# Side-chain recognition between a minibinder and a DUF4911 protein

The target was a DUF4911 domain-containing protein from Bacillota, or possibly one domain of it: MFDEDWVYFQAPPAEMTFINRIIEGCDYLGVVTALDGRKGLGFVRTTKDTAGETKEVLQSLPIPVRILSRQEALAAAGQQ

The starting design was a minibinder of 84 residues: PLTLEEVREFVQYLRENPDVLFELSREYGDDFSIPAPVDASEDRPSYYGKIARDERGRRILFIIIVEVKGGIVTIEIIARELSQ

Structure prediction before any mutation:
């Protein structure tokens, strides 16, 4: 079950560990989970209160991160 | 030489005292490194984040990267302004 309120993203696969550690090191943002690590697809299990800040952190990293809708992320991962 | 415990304590101090991070960023810029000798073998990089507000209320993300290589620890500090 993939919540519409979570923050979905795509990044270079090699950077997934970096993203995970940064998000975990920023207090209270959420938990990073991979949808498809080979494609660099993942999401952060956020609340409505933390989703905005999480998007900002992801977009401020010194790596290319693309924020996706839930539908975009599931389609990219080949899920229904 | 430092121990890894002393390195971790210093990083935690920086995360708990963002005024120090701001002072360092004013002096050395938005992306700088602190090298020091360490009594440790090579280790995997460690990453830390801290969000803090500057005097004007802007939110700054500090990214702290710790890497040990060849008996030297390098602590890299990157500062990025977040949007409102």
């Amino acid at each position: 079950m993939f919540d519409e309120d979570w923050v979905y993203f795509q990044a270079p696969p090699a950077e997934m560990t970096f993203i995970n550690r940064i998000i975990e090191g920023c207090d209270y943002l959420g938990v990073v989970t991979a949808l498809d690590g080979r494609k660099g697809l993942g999401f952060v299990r956020t609340t409505k209160d933390t989703a905005g800040e999480t998007k900002e952190v992801l977009q401020s990293l010194p790596i290319p991160v693309r924020i996706l809708s839930r539908q975009e992320a599931l389609a990219a991962a080949g899920q229904q | 030489p430092l121990t890894l415990e002393e390195v971790r304590e210093f990083v935690q101090y920086l995360r708990e005292n963002p005024d120090v991070l701001f002072e360092l960023s004013r002096e050395y810029g938005d992306d700088f490194s602190i090298p020091a000798p360490v009594d440790a073998s090579e280790d995997r990089p460690s990453y830390y984040g801290k969000i803090a507000r500057d005097e004007r209320g802007r939110r700054i993300l500090f990214i702290i990267i710790v890497e040990v290589k060849g008996g030297i620890v390098t602590i890299e500090i990157i500062a990025r302004e977040l949007s409102q």

The site on the target was largely helical. One stretch supplied Phe18, Arg21, Ile22, Gly25 and Cys26, followed by Asp27 in a loop. Another supplied Glu53, Glu56, Val57 and Ser60, followed by the loop residues Leu61 and Pro62.

The binder covered the nonpolar part of this surface with Tyr47, Ile51 and Ile63 from its strands and Leu82 from a loop. Its Arg15 formed a salt bridge with target Asp27, and its Arg59 with target Glu53 and Glu56.

All structures and binding outcomes described here were computed, and none was measured. Each variant was made from, and compared with, the best design so far, called the template.

## Gly49 to Tyr and Arg59 to His

Mutating Gly49 to Tyr and Arg59 to His weakened predicted binding relative to the template. Gly49, in the binder's second strand, had grazed target Gly25 and Cys26, while Arg59, in the third, had paired with both target glutamates. The variant could not be placed reliably on the target. Crowding by the tyrosine and loss of the positive charge were both plausible causes.

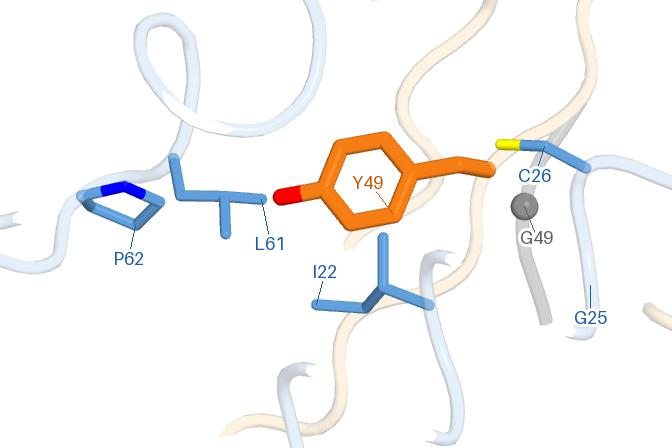
Binder Gly49 to Tyr, with the old residue in gray, the new side chain in orange and target Ile22, Gly25, Cys26, Leu61 and Pro62 in blue. Only one of the repeated predictions is pictured each time, with dashes for its possible hydrogen bonds; the text goes by what most predictions agree on, which may be fewer bonds.

## Tyr48 to Phe

The Tyr48 to Phe variant was predicted to bind about as well as the template. Either ring at this second-strand position only brushed target Ile22, suggesting that the hydroxyl contributed little. Binder Arg15 lost its links to target Gly25 and Asp27, while new packing appeared against target Glu53, Ser60 and Leu61. The mutation was not kept.

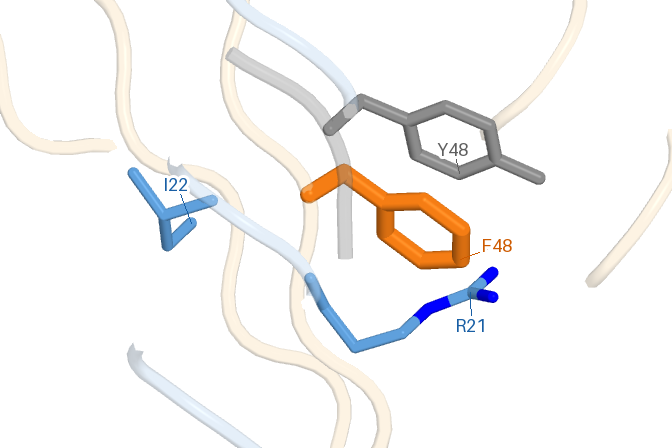
Binder Tyr48 to Phe, beside target Arg21 and Ile22.

## Leu82 to His

With Leu82 to His, the modelled affinity fell. The leucine, in the binder's terminal loop, had rested against target Val57, and the histidine variant gave no dependable bound structure. A polar imidazole was probably a poorer partner for valine than an aliphatic side chain.

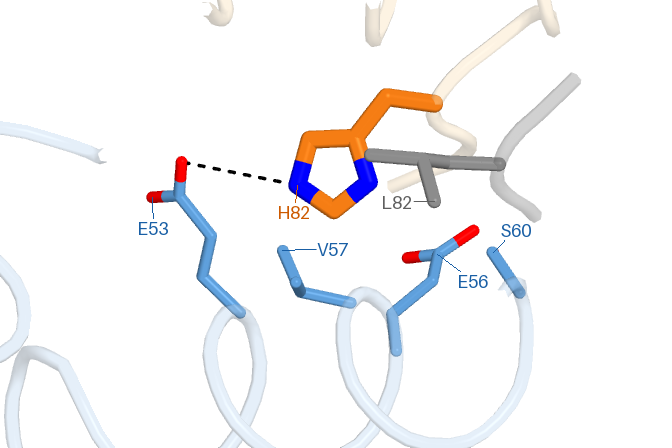
Binder Leu82 to His, with target Glu53, Glu56, Val57 and Ser60.

## Ser83 to Asn

With Ser83 to Asn, computed binding came out about equal to that of the template. Both small polar residues made only glancing contact with target Glu56 from the terminal loop. The salt bridge between binder Arg15 and target Asp27 disappeared at no evident cost, and the template kept its serine.

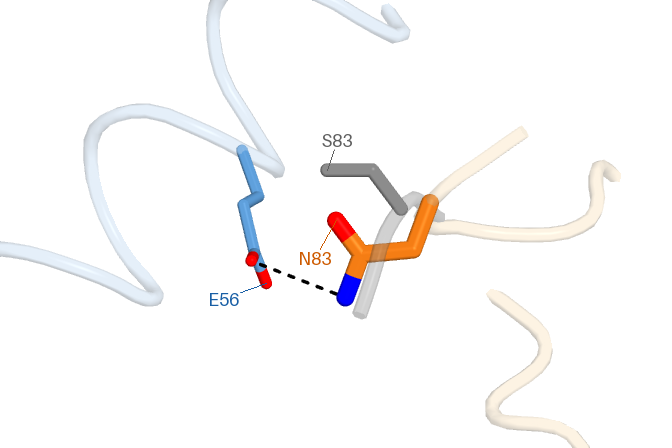
Binder Ser83 to Asn, near target Glu56.

## Gly49 to Asn

The calculation for Gly49 to Asn gave weaker binding. Glycine had lain just within reach of target Gly25 and Cys26, whereas asparagine left the binding arrangement uncertain. Having no side chain, glycine may have let the strand approach the target helix more closely than even a modest amide allowed.

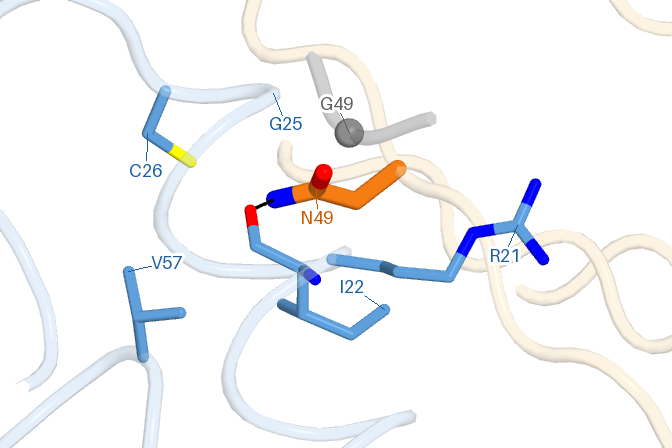
Binder Gly49 to Asn, with target Arg21, Ile22, Gly25, Cys26 and Val57.

## Lys50 to Phe

Lys50 to Phe appeared to leave the predicted affinity far higher, and this variant became the template. The second-strand lysine had skimmed target Cys26, and the phenylalanine made similarly faint contact with target Gly25 and Cys26. Elsewhere, binder Ile63 gained packing against target Pro62.

These small differences did not explain so large a gain. Phenylalanine favors strand geometry more than lysine does, so it may have steadied the binding face.

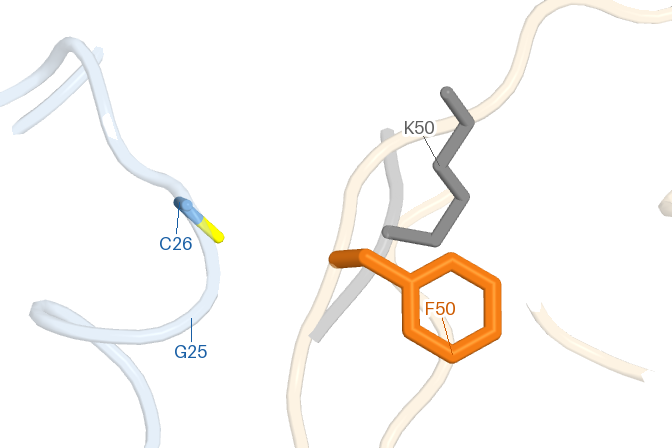
Binder Lys50 to Phe, beside target Gly25 and Cys26.

## Gly49 to Trp

Mutating Gly49 to Trp greatly weakened predicted binding relative to the new template. Where glycine had scarcely met the target, the indole lay against target Phe18, Arg21, Ile22 and Gly25, and the binder shifted.

New contacts formed, including a hydrogen bond from binder Arg59 to the backbone of target Cys26. However, binder Tyr47 left target Arg21, and binder Ile51 and Arg59 both lost target Glu53. The ring apparently made room for itself by displacing a more favorable arrangement.

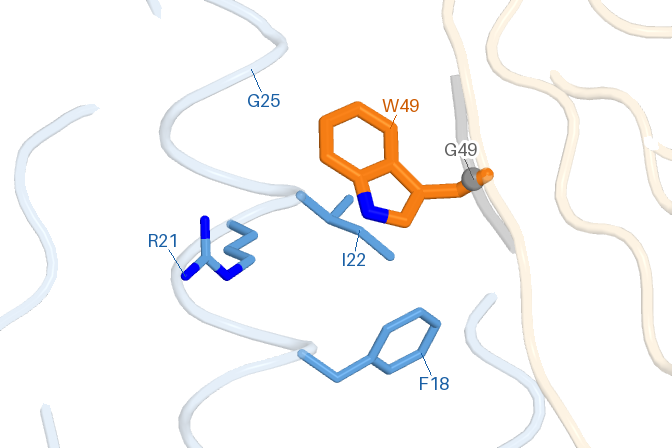
Binder Gly49 to Trp, with the old binder laid onto the new pose, beside target Phe18, Arg21, Ile22 and Gly25.

## Leu82 to Asn

The Leu82 to Asn variant was predicted to bind far worse. Leucine had made nonpolar contact with target Val57, and no trustworthy complex emerged with asparagine. The two side chains branch similarly but differ sharply in polarity, so this result, like that for histidine, pointed to a need for hydrophobic character.

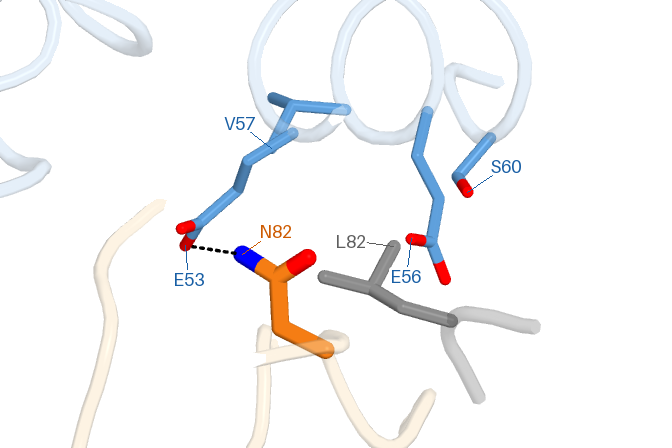
Binder Leu82 to Asn, with target Glu53, Glu56, Val57 and Ser60.

## Arg80 to Met and Leu82 to Phe

With Arg80 to Met and Leu82 to Phe, the computed affinity fell steeply. Arg80, in the binder's fourth strand, had hydrogen-bonded to the backbone of target Ser60 and leaned on target Pro62, while binder Leu82 had covered target Val57. The variant's placement was unresolved. A methionine side chain cannot donate that hydrogen bond, and phenylalanine may have been too bulky, but the two effects could not be separated.

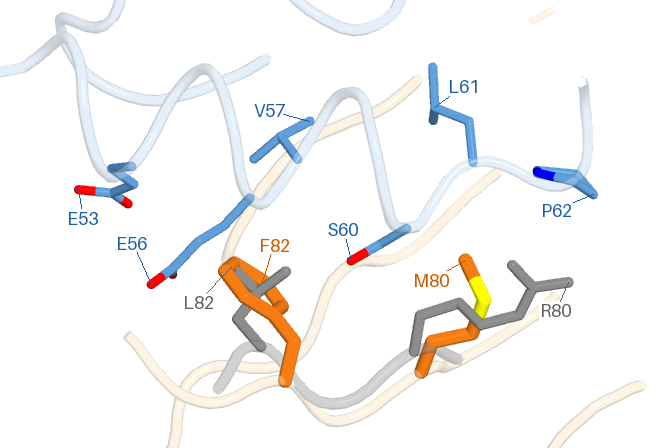
Binder Arg80 to Met and Leu82 to Phe, with target Glu53, Glu56, Val57, Ser60, Leu61 and Pro62.

## Arg80 to Lys

With Arg80 to Lys, modelled binding came out much weaker than for the template. Lysine still touched target Ser60 but lacked arginine's backbone hydrogen bond and its contact with target Pro62. Despite some new packing elsewhere, binder Tyr47, Arg59 and Ile63 lost their contacts with target Arg21, Glu56 and Phe18, respectively. Positive charge alone seemed insufficient here, perhaps because the reach and flat shape of the guanidinium group mattered.

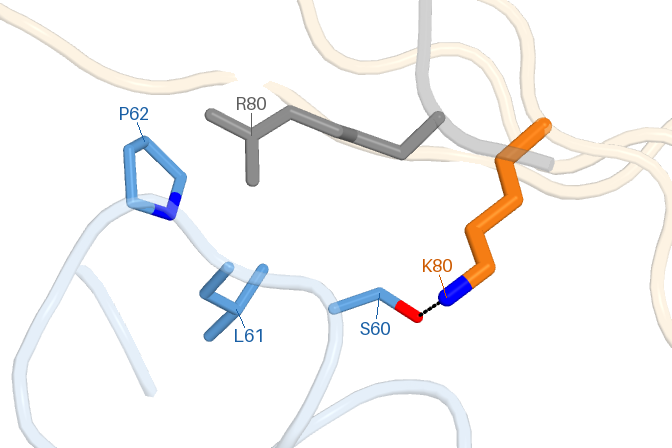
Binder Arg80 to Lys, near target Ser60, Leu61 and Pro62.

## Arg15 to Trp and Ile51 to Glu

Far weaker binding was computed for Arg15 to Trp combined with Ile51 to Glu. Arg15, in the binder's first helix, had hydrogen-bonded to the backbone of target Gly25, and Ile51, in its second strand, had sat against target Cys26 and Glu53. No convincing complex was obtained. A carboxylate next to target Glu53 would be expected to repel it, although replacing the arginine could also have been responsible.

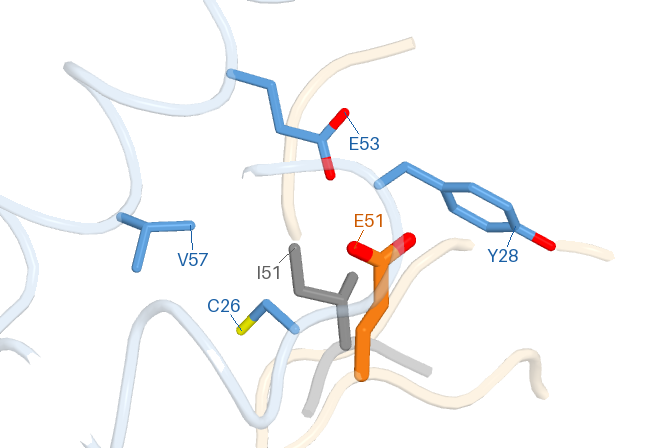
Binder Ile51 to Glu, with target Cys26, Tyr28, Glu53 and Val57.

## Tyr47 to Val

Tyr47 to Val seemed to leave the predicted affinity much lower. From the second strand, tyrosine had lain against target Phe18 and Arg21, whereas valine met target Phe18 and Ile22. Binder Arg80 also lost contact with target Pro62. An aromatic ring offers a broad face to both phenylalanine and arginine, which the short valine probably could not replace.

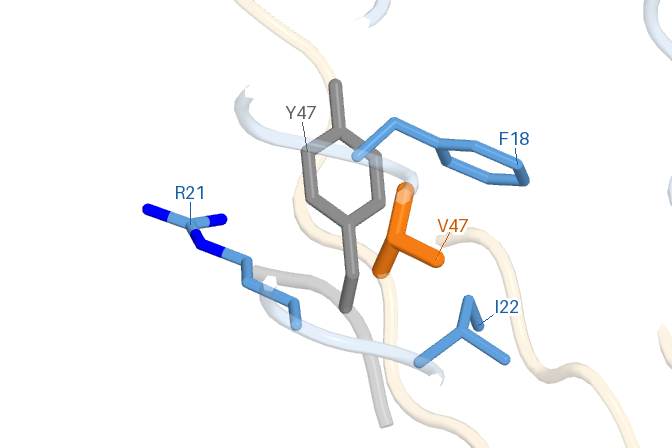
Binder Tyr47 to Val, beside target Phe18, Arg21 and Ile22.

## Arg59 to Lys

Mutating Arg59 to Lys improved predicted binding, and the lysine joined Phe50 in the template. Arginine had bridged target Glu53 and Glu56, while lysine paired with Glu53 alone. Binder Ser83 now hydrogen-bonded to target Glu56 through both backbone and side chain, although binder Arg80 and Leu82 lost their packing against target Pro62 and Val57, respectively. The smaller cation may have satisfied one glutamate while freeing the other for the terminal loop.

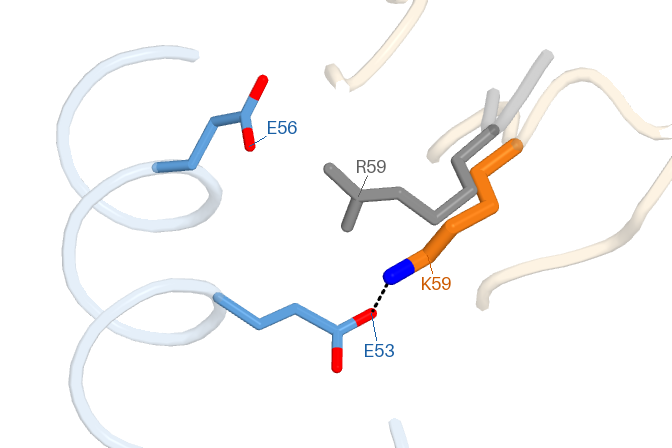
Binder Arg59 to Lys, with target Glu53 and Glu56.

## Gly49 to Tyr

The Gly49 to Tyr variant, this time with no accompanying mutation, was predicted to bind far worse. Glycine had lightly touched target Arg21, Ile22, Gly25 and Cys26, and tyrosine left the binder without a well-defined position. Together with the asparagine and tryptophan results, this suggested too little room for a side chain between strand and helix.

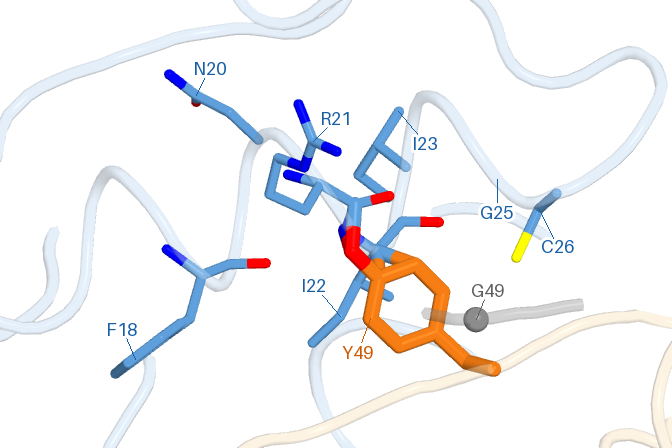
Binder Gly49 to Tyr, with target residues including Phe18, Arg21, Ile22, Gly25 and Cys26.

## Arg80 to Asp and Leu82 to His

With Arg80 to Asp and Leu82 to His, the expected affinity dropped sharply. In this template, binder Arg80 only grazed target Ser60 and Pro62, and binder Leu82 rested on target Glu56. The variant could not be modelled in place with confidence. Histidine had already been unfavorable alone, and reversing a charge near an acidic target helix may have added to the penalty.

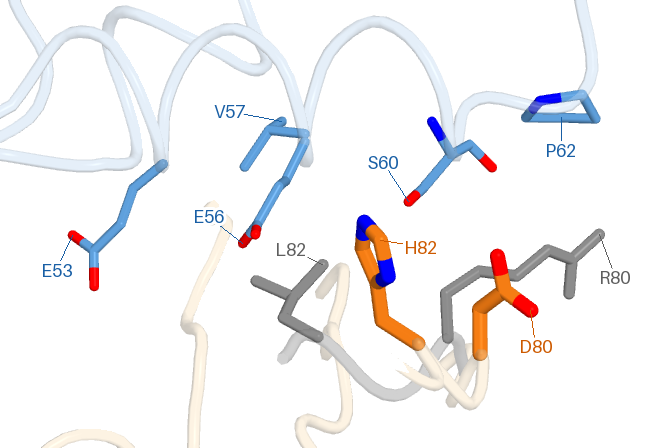
Binder Arg80 to Asp and Leu82 to His, with target Glu53, Glu56, Val57, Ser60 and Pro62.

## Ser25 to Ile

With binder Ser25 to Ile, predicted binding came out far weaker than for the template. Neither residue, in the binder's second helix, made lasting contact with the target. Binder Arg15 regained its hydrogen bond to target Gly25, and binder Ile65 lost contact with target Phe18. These changes did not account for the size of the loss, which may have arisen within the binder's own fold.

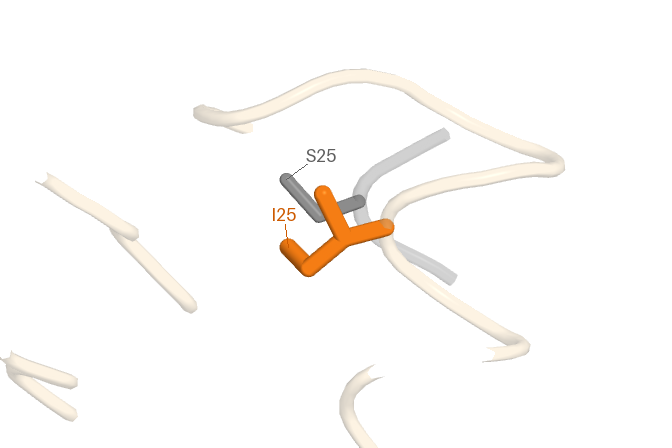
Binder Ser25 to Ile, with no target residue close enough to be drawn.

## Phe50 to Trp and Glu81 to Gln

Tighter binding was computed for Phe50 to Trp with Glu81 to Gln, and both mutations entered the template. Tryptophan, like phenylalanine, only brushed target Gly25 and Cys26. Position 81, in the binder's fourth strand, had no persistent target contact before or after.

Binder Arg15 gained a hydrogen bond to the backbone of target Gly25 and a salt bridge with target Asp27, while binder Ile65 left target Phe18. The benefit therefore looked indirect, and this variant alone could not assign it to either mutation.

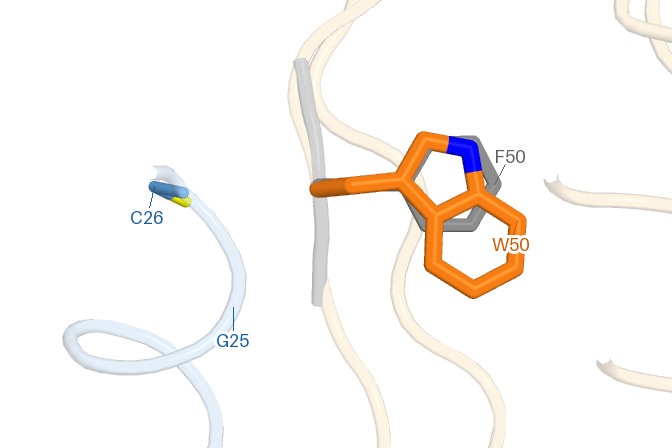
Binder Phe50 to Trp, beside target Gly25 and Cys26.

## Trp50 to Phe

Returning Trp50 to Phe, with Gln81 retained, appeared to leave the modelled affinity lower. Contact with target Gly25 and Cys26 stayed marginal, but binder Arg15 lost both polar interactions and binder Ile65 returned to target Phe18. This reversal isolated a contribution from tryptophan, which may have helped position Arg15. The template kept Trp50.

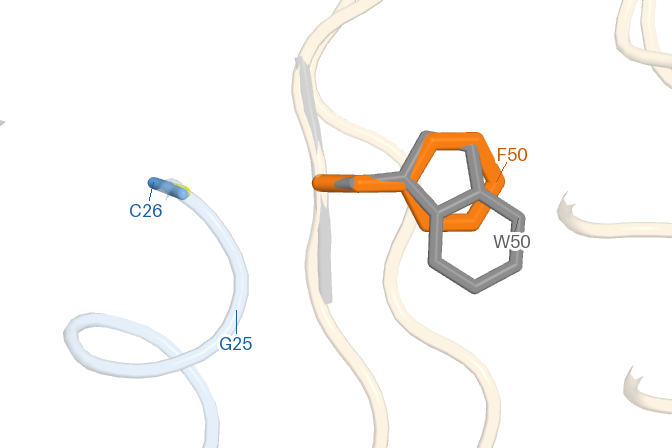
Binder Trp50 to Phe, beside target Gly25 and Cys26.

## The final design

The best design carried Lys50 to Trp, Arg59 to Lys and Glu81 to Gln. It was predicted to bind far better than the starting design, and its interface was modelled with confidence.

Its sequence was: PLTLEEVREFVQYLRENPDVLFELSREYGDDFSIPAPVDASEDRPSYYGWIARDERGRKILFIIIVEVKGGIVTIEIIARQLSQ

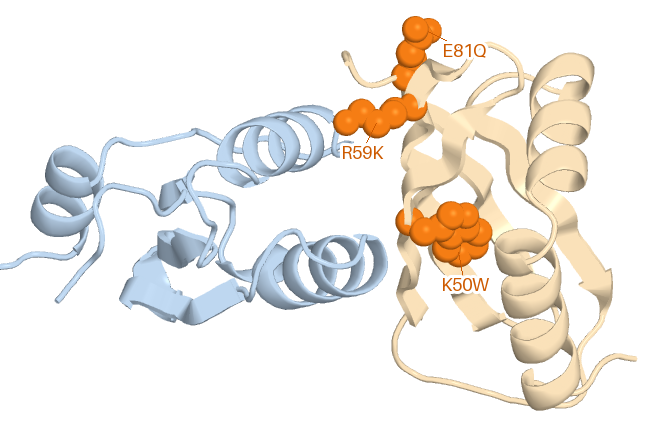
The whole final complex, with the target in pale blue, the binder in pale orange and the side chains that differ from the start as orange spheres.

## What the target wanted from a binder

The predictions favored a nonpolar strand surface fitted closely to the target helices. Aromatic Tyr47 met target Phe18 and Arg21, and Ile51 met target Cys26 and Glu53. Binder Leu61 covered target Val57, and binder Ile63 covered target Phe18, Ile22 and Leu61, though neither position was varied. The binder did best with glycine at 49 and a large aromatic residue at 50, despite their slight direct contact.

Around this center, the predictions favored particular cations and hydrogen-bond donors. Binder Arg15 engaged target Gly25 and Asp27, Lys59 paired with target Glu53, and Arg80 reached the backbone of target Ser60. In the terminal loop, hydrophobic Leu82 and hydrogen-bonding Ser83 shared target Glu56. Arginine and lysine were not interchangeable, since lysine was preferred at 59 and arginine at 80.

The predictions disfavored added bulk at binder position 49, valine in place of the ring at 47, polar residues at 82 and isoleucine at 25, even though that position lay outside the interface. An acid at 51 or 80 also looked unpromising, but each was tested only alongside another mutation.